The target is a histidine kinase from Bradymonadaceae.

Target sequence: MNSMVGDLLNRKGRFVHSIDPGATVFDAISKMVDLSIGSLLVVDNTQALAGIITSTDYLKKVALQGRSSRTSFVIEIMNPDLVFINERFSIPRCLYLMTEHRVHYLPVLEDGELSGIISIGDCAREIAYDHDVTVQYFTDLIERRYPV

Starting binder: GVLRVDDDDDVFVASFKNDNDGDSIEELIEKLEELIKLLRKQGEQVIKILEDPDDAGDPDDLKDLEIIYKVIKVSVDTLEKLYERLEKKLKKQ

Every structure and binding outcome here comes from computation, not measurement.

## Mutant 1: V5F, D10Y, D61E

In the binder's opening loop, V5 has no steady partner and D10 rests against the target's R93. D61, in helix 2, meets target G121.

Predicted binding resembles that of the starting design, which we keep. F5 finds no partner either, Y10 shifts to target P92, and the longer E61 reaches target I120 and hydrogen-bonds to Y105. New contacts need not add up to a gain.

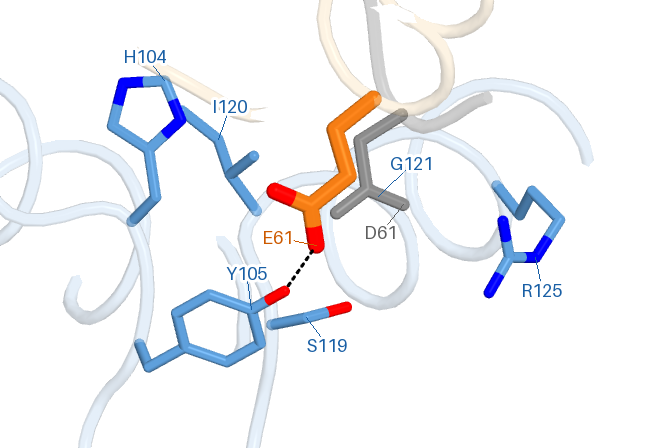
D61E near target Y105, I120 and G121, with the old side chain gray, the new one orange and target residues blue. Here and below, any dashes link polar atoms that lie close in one sampled model; a bond that most other predictions lack is treated as absent in the text.

## Mutant 2: F16T, T78I

The binder's loop residue F16 lies against target T134, Y137 and F138, while T78 in helix 2 touches target V135.

By the model's reckoning, this mutant binds about as well as the start, so we leave it. T16 keeps only Y137, and I78 still meets V135. The aromatic ring seems dispensable, unless the greasier I78 compensates.

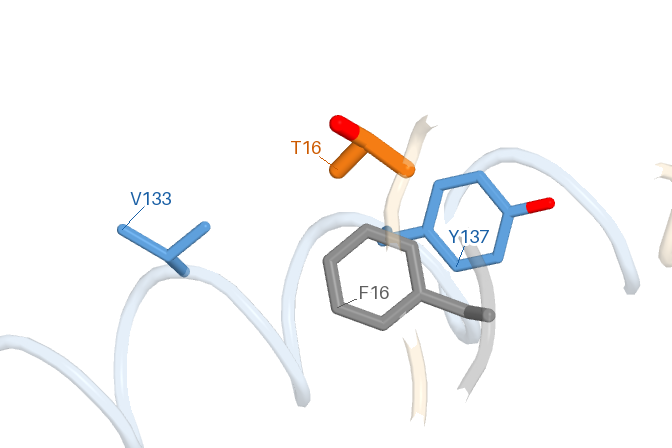
F16T beside target V133 and Y137, with the old binder laid onto the new pose.

## Mutant 3: V5Y, L39M

Binder V5 is still unpartnered, and L39 in helix 1 leans on target H131.

Together these edits favor predicted binding, giving a new best design so far. M39 stays on H131, while Y5 reaches target R93 and L97. A large ring may help anchor the loop, but phenylalanine found no partner here, and M39 could share the credit.

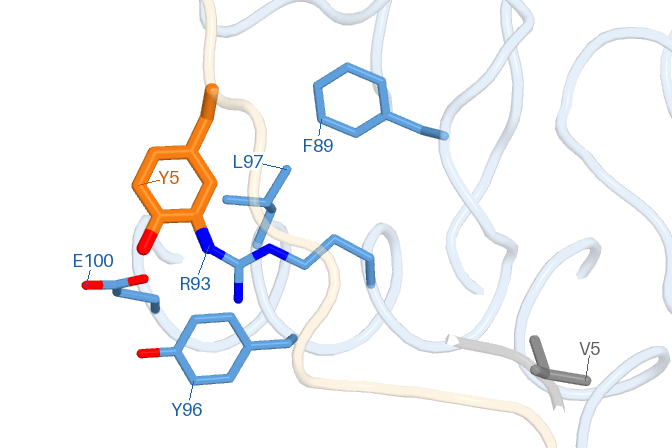
V5Y near target R93 and L97, with the old binder laid onto the new pose.

## Mutant 4: I25P, L65V

Binder I25, early in helix 1, touches target Y146. L65, in helix 2, touches target I120.

Modelled binding is about level with the best design so far, and neither edit is kept. Both replacements hold the same partners, suggesting that smaller nonpolar residues suffice.

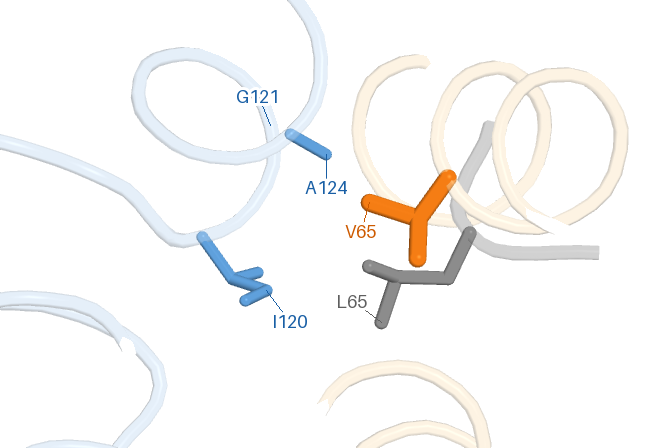
L65V beside target I120, G121 and A124.

## Mutant 5: L3V, Q42R

The binder's loop residue L3 touches target V83 and pairs backbones with F84. Q42, in helix 1, hydrogen-bonds to target H131.

The model rates this mutant about equal to the best design so far, so we move on without it. V3 only grazes F84, while R42 keeps the hydrogen bond and adds target P92. A long polar side chain apparently fits, even a positive one.

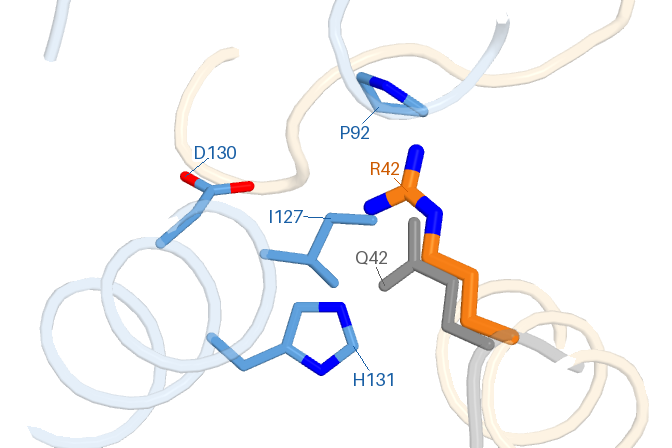
Q42R among target P92, I127, D130 and H131.

## Mutant 6: L32T, Q42S

Both edits fall in binder helix 1, where L32 sits against target F138 and I142, and Q42 bonds to H131.

The pair disfavors predicted binding and is dropped. S42 preserves the hydrogen bond, but T32 hardly reaches its partners. Poorer cover of that hydrophobic patch is a plausible cause, though shortening residue 42 may also cost something.

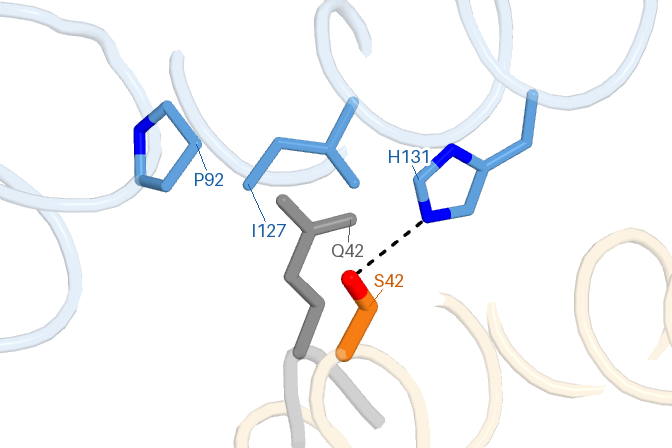
Q42S near target P92, I127 and H131.

## Mutant 7: Q42E, Q45L, D55L

Alongside Q42 and its bond to target H131, binder Q45 touches target L95 and Y96. D55, in the loop between the helices, hydrogen-bonds to target H104.

Predicted binding surpasses that of the best design so far, and all three edits carry forward. E42 keeps the H131 bond, and both it and L45 gain target P92. L55 settles against target T99 and R102, its backbone bonding to H104. Leucine probably suits the largely nonpolar surface under position 45, but no edit is tested alone.

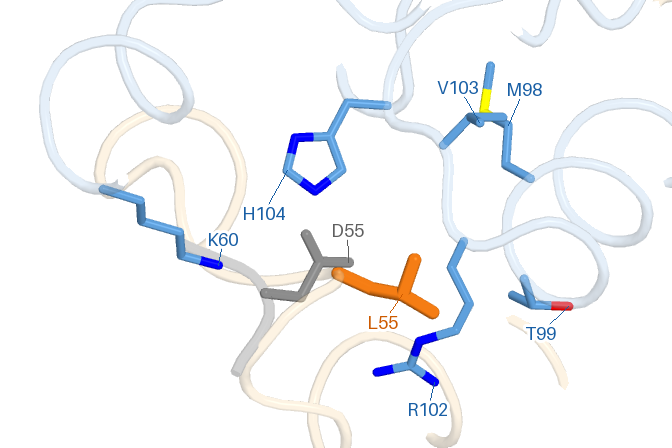
D55L beside target T99, R102 and H104.

## Mutant 8: D10E, I68G

The binder's D10 now hydrogen-bonds to target S90 and touches R93. I68, in helix 2, covers target A124 and A128.

By the model's reckoning, this is a far weaker binder than the best design so far, and we discard it. Its pose is too uncertain to read contacts from. Glycine removes a hydrophobic side chain and tends to destabilize helices, making it a likely culprit, but E10 cannot be cleared.

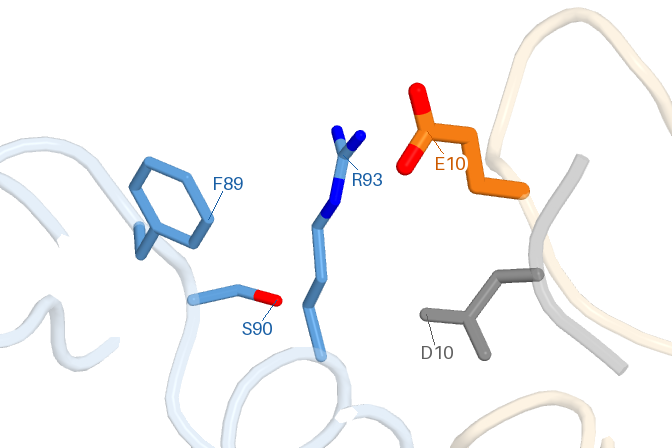
D10E with target F89, S90 and R93.

## Mutant 9: E42L, L82M

Binder E42 touches target P92 and bonds to H131. L82, in helix 2, nestles against target F138, T139 and I142.

These edits strongly disfavor predicted binding and are not kept. L42 touches P92 and target I127 but cannot hydrogen-bond to H131, as every polar residue tried here does. M82 loses F138. Either loss could explain the drop.

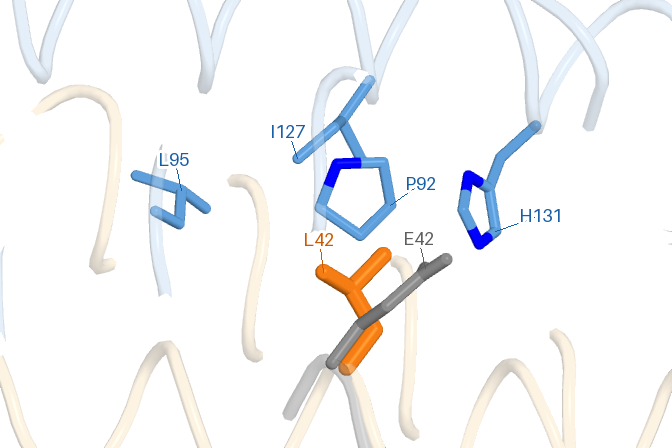
E42L among target P92, I127 and H131.

## Mutant 10: R4E, K89E

The binder's loop residue R4 touches target F84. K89, late in helix 2, lies on target Y146 and bonds to the backbone of P147.

Expected binding resembles that of the best design so far, which stands. Both glutamates keep their aromatic neighbors, though the backbone bond goes. Positive charge seems unnecessary at these positions.

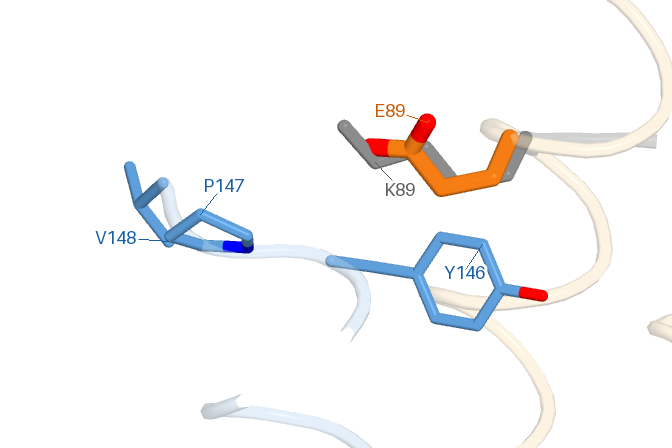
K89E beside target Y146, P147 and V148.

## Mutant 11: R4L, L55Y

Binder R4 meets target F84, while L55 touches target T99 and R102 and makes a backbone bond to H104.

The model finds this mutant about as good as the best design so far, so nothing carries forward. L4 retains F84, and Y55 shifts onto target H104 and I120. Neighboring binder D54 loses its salt bridge to target K60, perhaps offsetting any benefit.

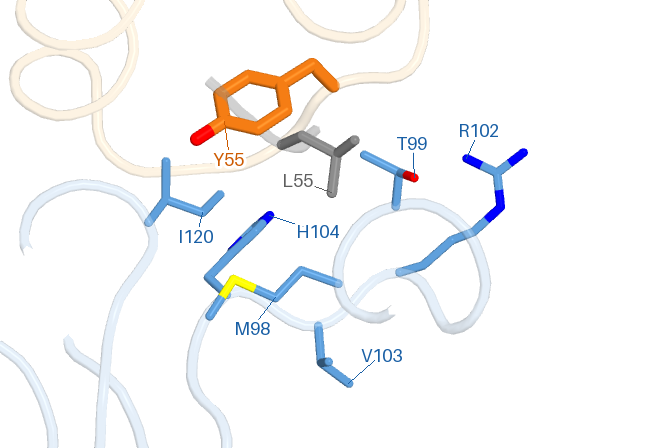
L55Y near target R102, H104 and I120.

## Mutant 12: R4V, F16W, L55F

These binder loop positions currently touch target F84 (from R4), M1 (from F16), and T99, R102 and H104 (from L55).

The edits have a neutral influence on predicted binding and are set aside. V4 keeps F84, W16 moves to target F138, and F55 spreads across target M98, T99, R102, V103, H104 and I120. That broad footprint brings no evident gain, and the K60 salt bridge again disappears.

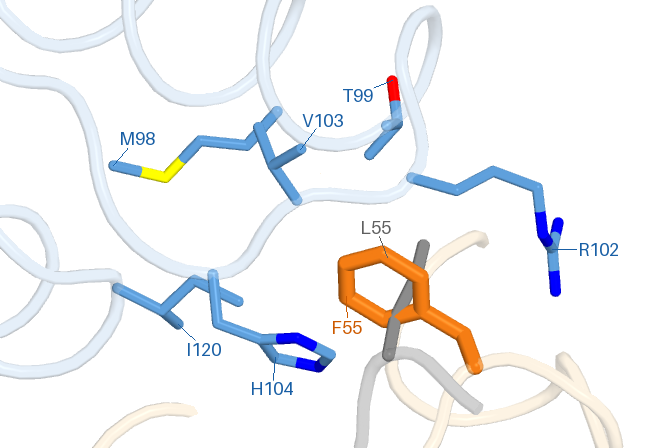
L55F among target M98, T99, R102, V103, H104 and I120.

## Mutant 13: G1N, D10M, A14H

In the binder's opening loop, G1 makes backbone bonds to target D81 and L82, and A14 to target N2. D10 bonds to target S90 and touches R93.

Predicted binding trails that of the best design so far, so we drop these edits. N1 keeps its bonds, but M10 and H14 merely brush the target. Lost loop anchoring may be responsible, although tyrosine at position 10 was tolerated in an earlier background.

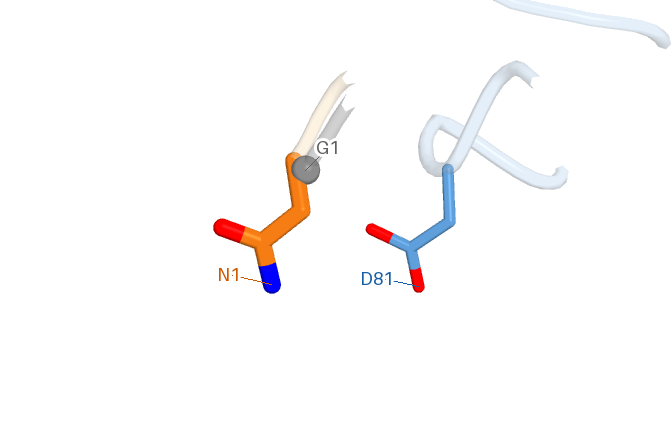
G1N beside target D81.

## Mutant 14: I68L, R85K

In binder helix 2, I68 covers target A124 and A128, while R85 only skims the target's tail around Y146.

By the model's reckoning, this mutant is a stronger binder and becomes the best design so far. L68 adds target I127, and K85 lies against Y146 and bonds to its backbone. Both seem to fit more snugly with unchanged chemistry, though their contributions cannot be separated.

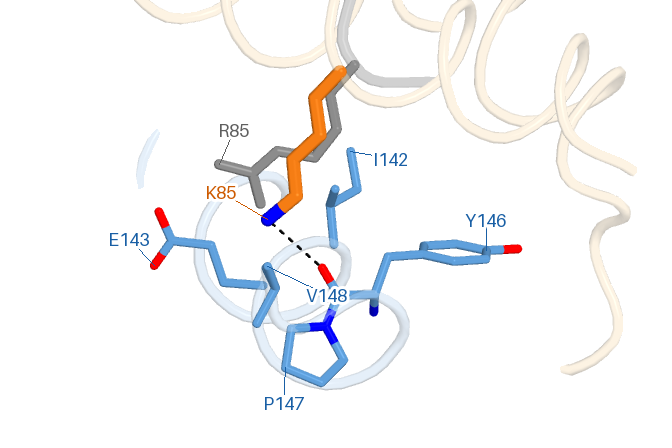
R85K near target Y146, P147 and V148.

## Mutant 15: L28W, D54W

Binder L28, in helix 1, sits loosely near target F138, L141, I142, R145 and Y146. Loop residue D54 forms a salt bridge with target R102 and a backbone bond to H104.

The pair is about neutral for predicted binding and is not adopted. W28 makes firmer contact with all those neighbors except F138. W54 lies against target K60, R102 and H104, possibly just trading the salt bridge for packing.

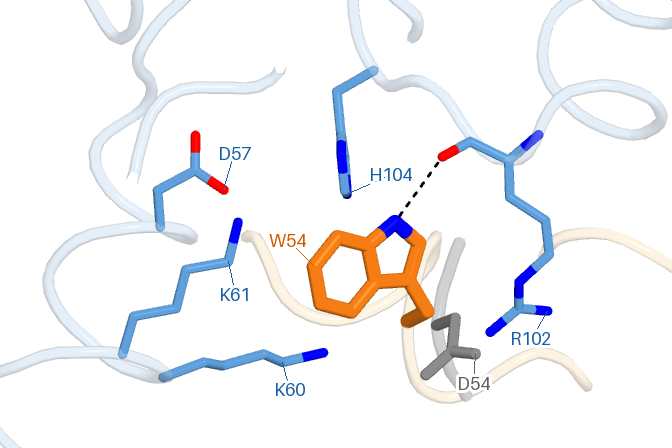
D54W beside target K60, R102 and H104.

## Mutant 16: D23V, I49M

The binder's loop residue D23 bonds through its backbone to target R145, and I49 in helix 1 touches target L95.

Modelled binding resembles that of the best design so far, which stays. V23 keeps the bond, as a backbone interaction allows. M49 extends to target T99 and I120, but those extra contacts yield no clear gain.

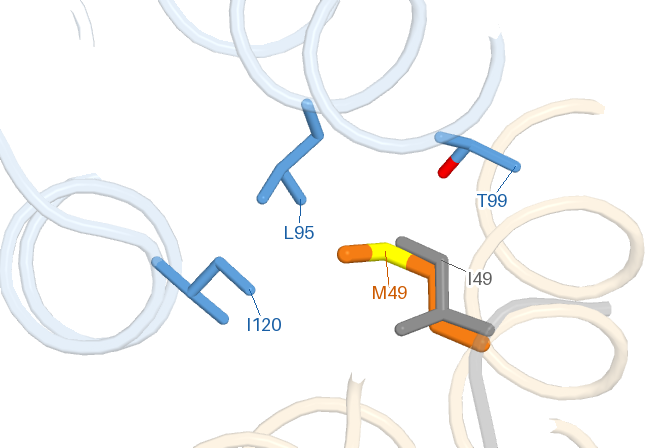
I49M among target L95, T99 and I120.

## What this target wants

The overall best is mutant 14, which carries V5Y, L39M, Q42E, Q45L, D55L, I68L and R85K and is predicted to bind far better than the start.

Final binder: GVLRYDDDDDVFVASFKNDNDGDSIEELIEKLEELIKLMRKEGELVIKILEDPDLAGDPDDLKDLEILYKVIKVSVDTLEKLYEKLEKKLKKQ

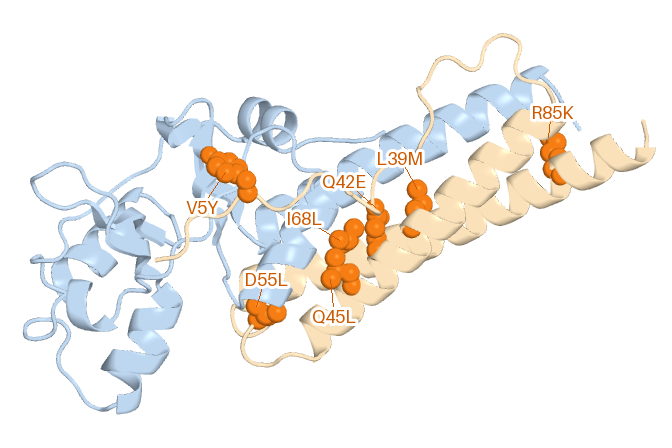
The whole final complex, with the target pale blue, the binder pale orange and side chains that differ from the start as orange spheres.

Because edits came in groups, advice on any one position is an inference. The predictions favor hydrophobic side chains along the target's helices: binder L32, L35 and L82 around target F138, L45 and I49 at target L95, and L68 across target A124, I127 and A128.

They also favor well-placed polar groups. Binder position 42 appears to want a long hydrogen-bonding side chain for target H131. D10 bonds to target S90, K85 holds the backbone of target Y146, and binder D52, D54 and D64 pair with the target's R102 and R125. Binder positions 4 and 16 look permissive, and Y5 has no steady contact in the final model.

The predictions caution against glycine at binder position 68, a small polar residue at 32, losing the hydrogen bond at 42 and loosening the loop's hold at 10 and 14. Aromatic bulk at 28, 54 or 55 adds contacts without a clear predicted benefit.